The target was a DUF4180 domain-containing protein from Actinomycetes.

Target sequence: MADVLEERAGVPVLVCDPAGPPVATTEQALDLIGGAAWGGAQVVALPAERLDPSFFALGTRFAGDVMQKFVNYRLRLVVVGDISAHLAASGALRALVAESNRHEHIWFVPDLAALDARLAA

Starting antibody Fv, numbered sequentially along each chain: VH: EVQLLESGGGLVQPGGSLRLSCAASGISDISDYTMYWVRQAPGKGLEWIGSILGGGSSSTYYADSAKGRFTISRDNSKNTLYLQMNSLRAEDTAVYYCARSRDAYPPFFALWGQGTLVTVSS VL: DIQMTQSPSSLSASVGDRVTITCQASESVLSRLLAWYQQKPGKAPKLLIYRASTLQSGVPSRFSGSGSGTDFTLTISSLQPEDFATYYCQQLSSKSIGTATFGGGTKVEIK

Structure prediction before any mutation:
Amino acid sequence: MADVLEERAGVPVLVCDPAGPPVATTEQALDLIGGAAWGGAQVVALPAERLDPSFFALGTRFAGDVMQKFVNYRLRLVVVGDISAHLAASGALRALVAESNRHEHIWFVPDLAALDARLAA
Amino acid sequence: EVQLLESGGGLVQPGGSLRLSCAASGISDISDYTMYWVRQAPGKGLEWIGSILGGGSSSTYYADSAKGRFTISRDNSKNTLYLQMNSLRAEDTAVYYCARSRDAYPPFFALWGQGTLVTVSS
Amino acid sequence: DIQMTQSPSSLSASVGDRVTITCQASESVLSRLLAWYQQKPGKAPKLLIYRASTLQSGVPSRFSGSGSGTDFTLTISSLQPEDFATYYCQQLSSKSIGTATFGGGTKVEIK
């Protein structure tokens, strides 16, 4: 399966396949950005299991690097899925997720239905 | 204005190779834009051959007719897109166009070069 | 792969006529990823309409596009001598990102 451009709640979303290649480098994140650019997506919905564990280890700076690329190309990133193990291991990550979810740039949601509900709001 | 100019076409024998170039002139960095190769056999319609995605991506995509034989690349320092064509066949005879999106978005084929003719014949 | 079938393959019409060209996709395509191009003999194609219905800058208002799903239409409301050309529909794939398909083309001849 491949990443698919969809209209969700009236928003063009690149829905990333959980079985797709890992996102462990900035270059791999840029490939997602290129796919979103293809169809004029405004949101990239990325399953948490595609993200390298270093994304959730904030000391690596990988999350910050990826988030900056999305900002530079005016795309929102939504991490989809269960990240409870990462949250249990890191108070800094819990704080980041809570703060990110209060704003519009980066969201962490449990599933696509939650994404749809939030886009409709 | 941004202009695209293809070069490198010519006569080649079956099984041969050619590299086409598409030089972008103007003030834009081509790495931000999706770029395309499209061909048109004499008297026939347009056929998309392949894409290289914008947004700083290195991802390339190819039509079935081109997979395994053609390779798209770009040299950002020269603002030039390339099409390397190997194992050429008679049915590859066509005018080859490069194209680019107007802006980073939307991805439509808004800017076209004038084309370069490739003839594959014994 | 999505097939794009244009109808008719050619037509002849008089100046002032309303001309309609259709494009049918083998499966549903996003309207926002559907475009129309004009090509005059010996020239590169020119983008006319994108997102199924939005006119590209500089394109005369006699051109219009409509449709969704599998069925799309290009209309020229009052054909002019300069509209002698071949017209192509194109979809950009939403399921195979980075890939595209042109229709077979419709040649418009002016009597």

All structures and binding outcomes described here were computed, and none was measured.

The first design combined heavy-chain Tyr105Ile with light-chain Leu30Gly. Tyr105, in CDR-H3, had rested against target Ala37, while Leu30 had only grazed target Leu5. Should both mutations be made, the prediction ran, recognition of the target would deteriorate sharply. No reliable pose emerged, and the starting Fv remained the incumbent. Both mutations removed nonpolar surface, but their effects could not be separated.

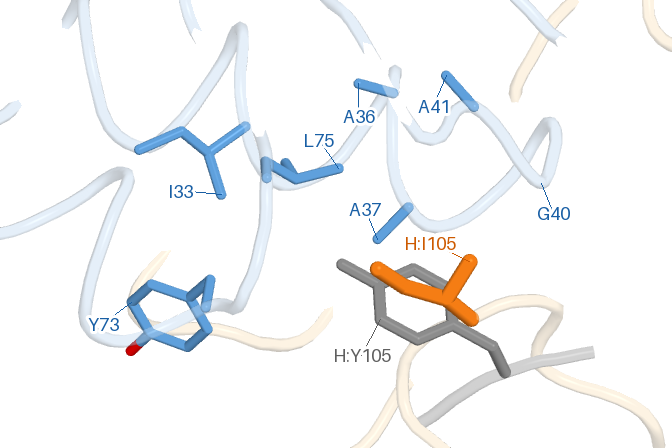
Heavy-chain Tyr105Ile near target Ala37, Gly40 and Tyr73, with the old side chain gray, the new one orange and target residues blue. Only one of the repeated predictions is pictured each time, with dashes for its possible hydrogen bonds; the discussion ignores those that don't recur across predictions.

Heavy-chain Tyr36Arg and Gly54Asp replaced a ring lying against target Trp38 and a CDR-H2 glycine at the edge of target Gly34. For this pair, predicted binding was far lower. The complex could not be modelled with confidence. Either new charge may have been hard to bury against this uncharged face of the target helix.

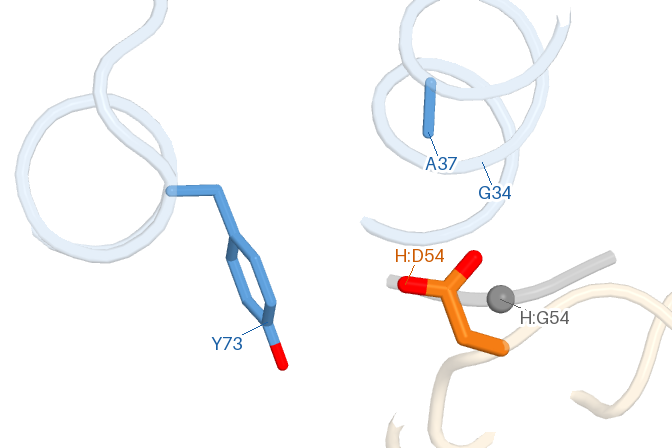
Heavy-chain Gly54Asp, overlaid on the earlier pose, with target Gly34, Ala37 and Tyr73.

Heavy-chain Gly54Asp was next paired with heavy-chain Ser59Arg, removing a hydroxyl that had hydrogen-bonded to target Asp31. When these were introduced into the incumbent, predicted binding was greatly weakened, and the pose was uncertain. Arginine could in principle pair with aspartate, but it may have been too long for this site, or Asp54 may have been responsible.

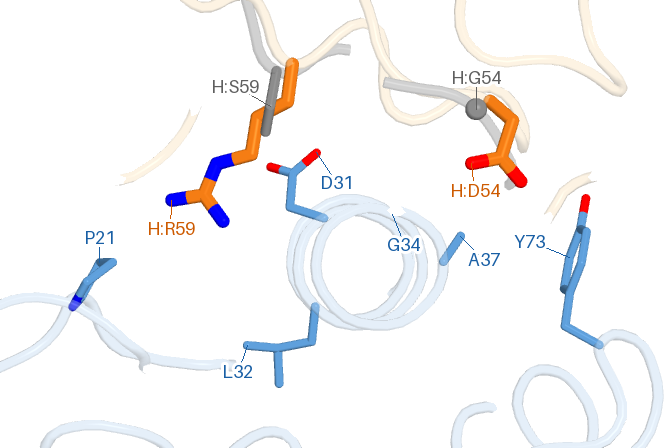
Heavy-chain Ser59Arg and Gly54Asp, overlaid on the earlier pose, with target Asp31, Gly34 and Ala37.

Light-chain Arg32Lys was tested with light-chain Gly98Leu. Arg32, in CDR-L1, had formed a salt bridge with target Glu7, covered Pro12 and hydrogen-bonded to the backbone of Gly39 and Gly40; Gly98 had skimmed target Trp38. The calculation suggested much poorer binding. No dependable pose was found. Lysine kept the charge but lacked arginine's flat end, and leucine may have crowded Trp38.

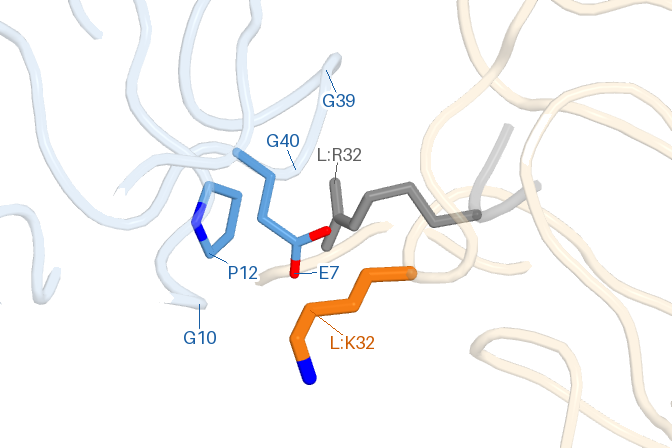
Light-chain Arg32Lys with target Glu7, Pro12, Gly39 and Gly40.

Heavy-chain Gly55Met, at a position only loosely touching target Leu30, Ile33 and Tyr73, was combined with light-chain Arg32Phe, at the salt-bridging position. With both made, recognition was expected to improve, and this design became the incumbent. Met55 lay across target Ile33, Gly34, Ala37 and Tyr73, and Phe32 against Glu6, Glu7 and Pro12. Heavy-chain Tyr105 also reached target Ala41 and Gln42. The added packing plausibly outweighed the loss of Arg32's polar contacts and of backbone hydrogen bonds from heavy-chain Ser58 and light-chain Ser93.

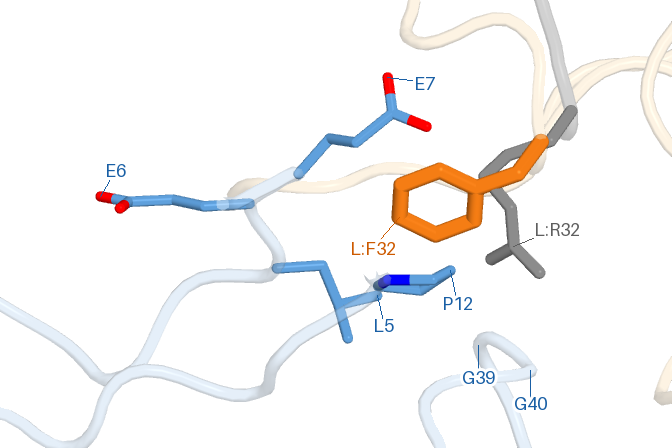
Light-chain Arg32Phe with target Glu6, Glu7 and Pro12.

The next design carried heavy-chain Gly56Ser and Tyr105Pro. Gly56 had brushed target Leu30 and Tyr73, whereas Tyr105 now contacted Ala37, Gly40, Ala41, Gln42 and Leu75 and hydrogen-bonded to the Ala41 backbone. For these mutations, modelled binding was much lower. Pro105 retained only Gly40, and Ser56 made no lasting contact. Although the Ser58 and Ser93 hydrogen bonds returned, they probably could not replace the tyrosine's broad coverage.

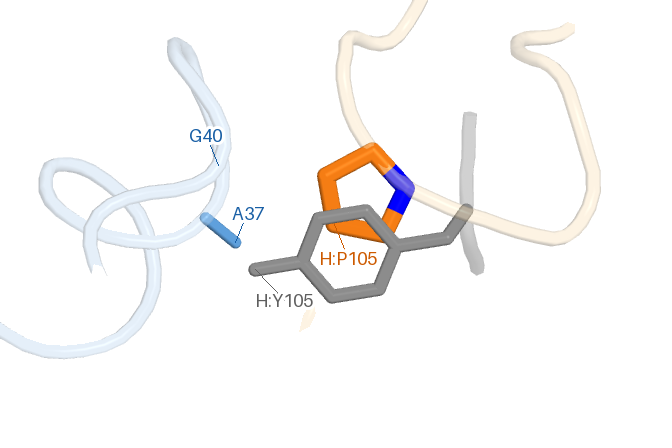
Heavy-chain Tyr105Pro, with the old binder overlaid on the new pose, beside target Ala37 and Gly40.

Heavy-chain Gly54Asn, beside target Gly34, accompanied light-chain Phe32Tyr, which added a hydroxyl to the ring on target Glu6, Glu7 and Pro12. Once these entered the incumbent, predicted binding was severely weakened. The Fv adopted a different pose, with Tyr32 on target Leu30 and Tyr73 and Asn54 marginally touching Asp3. A third setback involving position 54 hinted that it had little room for a side chain, although it was never mutated alone.

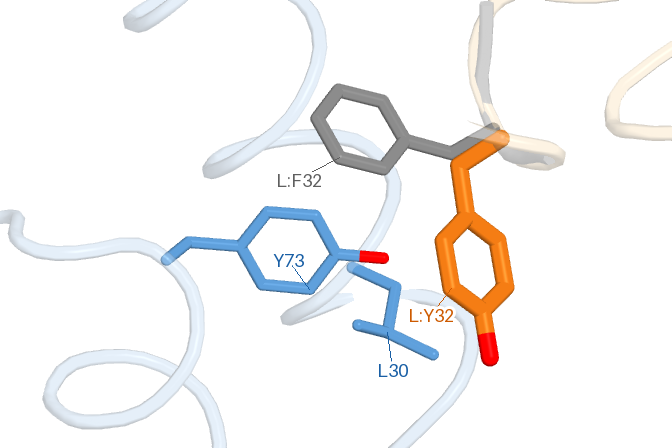
Light-chain Phe32Tyr, with the old binder overlaid on the new pose, beside target Leu30 and Tyr73.

Heavy-chain Pro107Tyr and light-chain Ser96Gly altered a proline seated on target Trp38, Gly39 and Gly40 and a serine in slight contact with Trp38. Evaluation suggested far poorer binding. The model settled on no convincing pose. A rigid aromatic ring may not have fitted so near the target backbone, and glycine may have loosened CDR-L3.

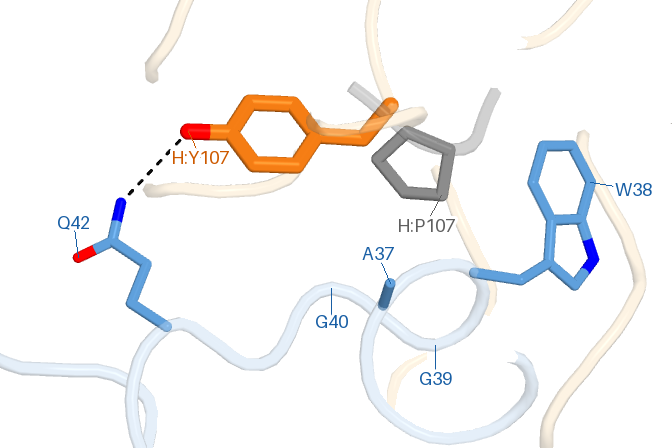
Heavy-chain Pro107Tyr with target Trp38, Gly39 and Gly40.

Heavy-chain Tyr36Leu and light-chain Ser93Leu both bordered target Trp38: the tyrosine had packed against it, and the serine had lightly touched it and Leu5. Were both made, recognition was predicted to deteriorate steeply. No pose could be assigned confidently. Since both leucines were nonpolar, the site around Trp38 seemed to require a particular shape as well as hydrophobicity.

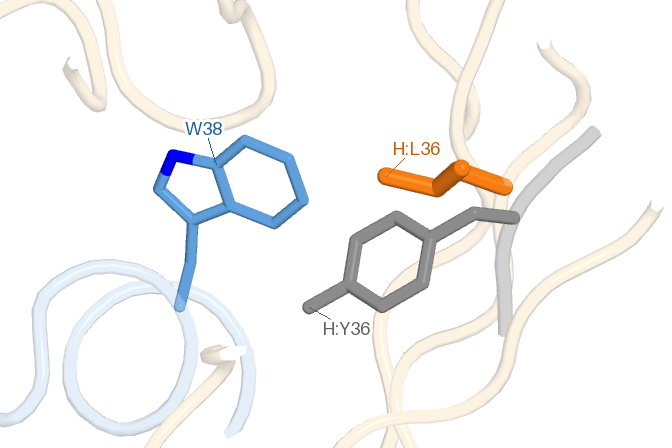
Heavy-chain Tyr36Leu with target Trp38.

Heavy-chain Pro107Tyr, on target Trp38 to Gly40, was then combined with light-chain Leu30Tyr, whose leucine now lay against target Glu6. For this combination, computed binding was far lower, again without a credible pose. The repetition cast suspicion on Tyr107, though each partner mutation could have contributed.

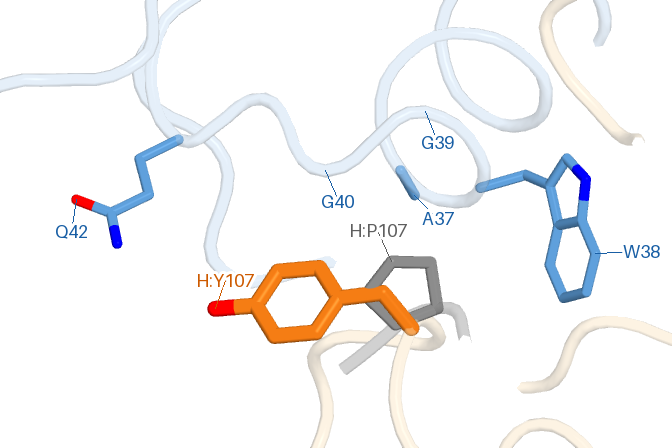
Heavy-chain Pro107Tyr beside target Ala37 to Gly40 and Gln42.

Heavy-chain Pro106Gly changed a residue with no persistent target contact, and light-chain Lys95Arg one resting on target Val4. When they were added to the incumbent, predicted binding improved, and both were carried forward. Arg95 stayed on Val4, and Gly106 just reached target Ala37. Heavy-chain Tyr105 exchanged Ala37 and Gly40 for Tyr73, which lost its hydrogen bond from heavy-chain Asp32. These contacts did not clearly explain the gain; a more flexible CDR-H3 was one possibility.

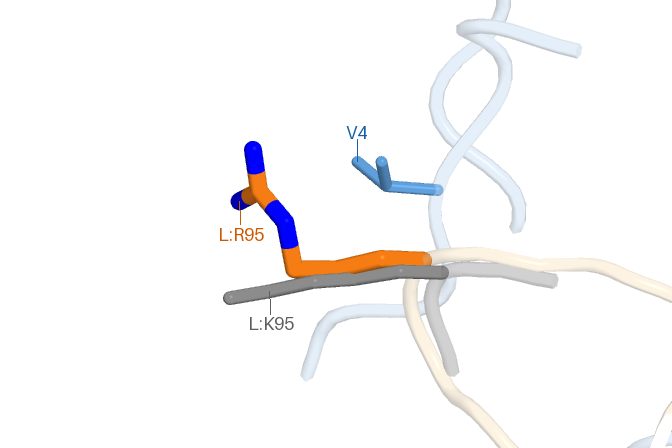
Light-chain Lys95Arg with target Val4.

Heavy-chain Thr34Ser and Pro107Gln followed. Thr34 was by then only grazing target Trp38, and Pro107 lay on Gly39 and Gly40. Modelling suggested better binding, making this design the incumbent. Ser34 remained peripheral. Gln107 preserved the packing and hydrogen-bonded to the Gly39 backbone, while light-chain Arg51 bonded to that of Gly40 and light-chain Phe32 reached target Leu5. Glycines leave their backbone accessible, which probably suited a slender polar side chain.

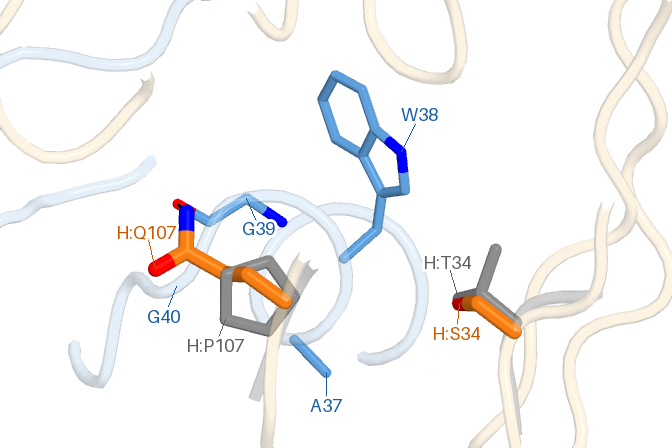
Heavy-chain Pro107Gln and Thr34Ser with target Trp38, Gly39 and Gly40.

Heavy-chain Ala104Tyr, at the margin of target Ala37, was combined with heavy-chain Gln107Pro, reverting the residue bonded to Gly39. Should these be made, recognition was expected to deteriorate greatly. Pro107 still covered Gly39 and Gly40 but could not donate a hydrogen bond, and Tyr104 scarcely engaged Ala37. Earlier incumbents had tolerated Pro107, so the bulky tyrosine may have shared responsibility.

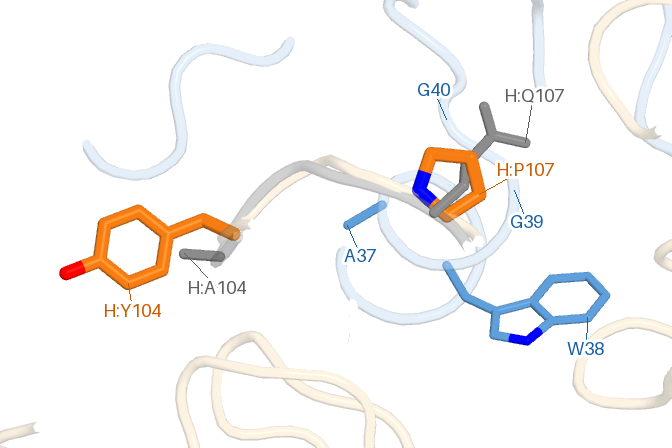
Heavy-chain Gln107Pro and Ala104Tyr with target Ala37, Gly39 and Gly40.

Heavy-chain Leu53Phe enlarged a residue packed against target Gly34 and Trp38, while heavy-chain Ser57Ala removed a hydrogen bond to target Asp31. For this design, predicted binding was roughly steady, and the incumbent was kept. Phe53 additionally covered Gly35, Ala57 made only glancing contacts, and the backbone of heavy-chain Ser58 bonded to Asp31. Gains and losses may have cancelled.

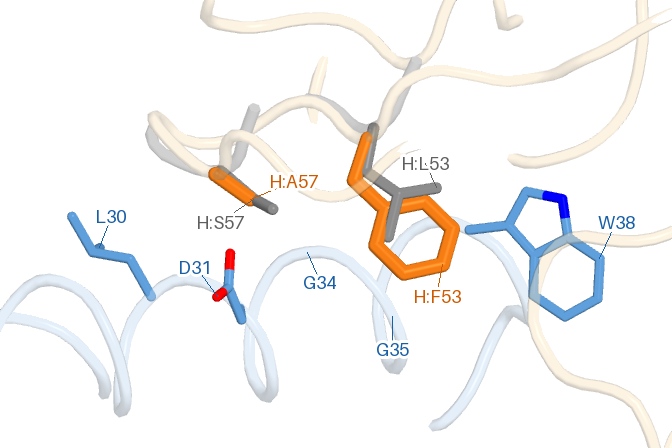
Heavy-chain Leu53Phe and Ser57Ala with target Asp31, Gly34, Gly35 and Trp38.

Heavy-chain Gln107Asn and light-chain Leu92Ala shortened side chains lying on target Gly39 and Gly40 and on Trp38, respectively. With these introduced into the incumbent, predicted binding was much weakened. Ala92 still touched Trp38, and Asn107 shifted there, bonding to its backbone. Light-chain Arg51 lost its bond to Gly40, and light-chain Phe32 left target Leu5 and Glu6. New CDR-H3 hydrogen bonds apparently failed to offset the light chain's reduced contact.

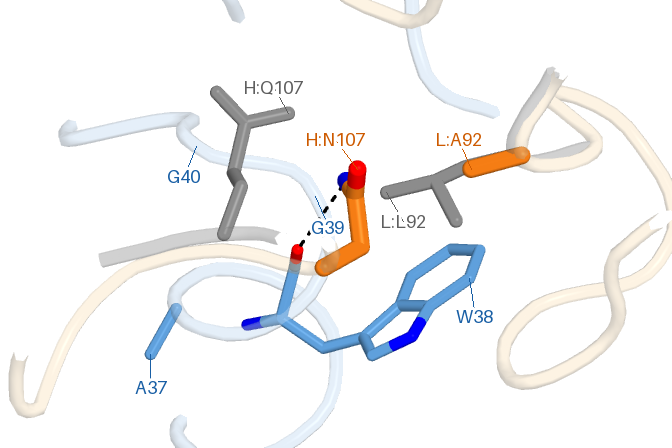
Heavy-chain Gln107Asn and light-chain Leu92Ala with target Trp38, Gly39 and Gly40.

The best design overall carried heavy-chain Thr34Ser, Gly55Met, Pro106Gly and Pro107Gln with light-chain Arg32Phe and Lys95Arg. It was predicted to bind far better than the starting Fv, and its interface was modelled with confidence.

Final sequence: VH: EVQLLESGGGLVQPGGSLRLSCAASGISDISDYSMYWVRQAPGKGLEWIGSILGMGSSSTYYADSAKGRFTISRDNSKNTLYLQMNSLRAEDTAVYYCARSRDAYGQFFALWGQGTLVTVSS VL: DIQMTQSPSSLSASVGDRVTITCQASESVLSFLLAWYQQKPGKAPKLLIYRASTLQSGVPSRFSGSGSGTDFTLTISSLQPEDFATYYCQQLSSRSIGTATFGGGTKVEIK

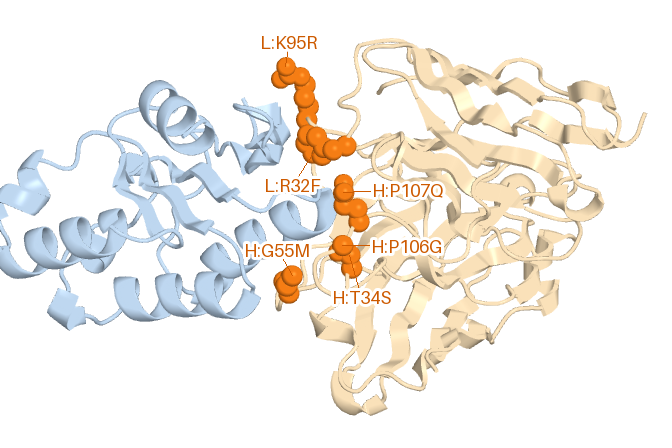
The final complex, with the target pale blue, the binder pale orange and side chains differing from the start as orange spheres.

The predictions favored enclosing target Trp38 with heavy-chain Tyr36 and Leu53 (or possibly phenylalanine) and light-chain Leu92 and Ile97. Around target Tyr73, they favored methionine at heavy-chain 55, which also covered Ile33 and Ala37, and tyrosine at heavy-chain 105. Along the target strand from Val4 to Glu7, they favored phenylalanine at light-chain 32, with no need for a salt bridge, a backbone hydrogen bond from light-chain Ser94 and packing from light-chain Arg95. Side-chain hydrogen bonds came from heavy-chain Ser57 and Ser59 to target Asp31, and from heavy-chain Gln107 and light-chain Arg51 to the backbone of target Gly39 and Gly40.

The predictions disfavored designs that replaced heavy-chain Gly54, Tyr36 or Tyr105, placed tyrosine or asparagine at heavy-chain 107, or trimmed light-chain Leu92. Because every mutation was made as part of a pair, these preferences remained inferences about individual positions.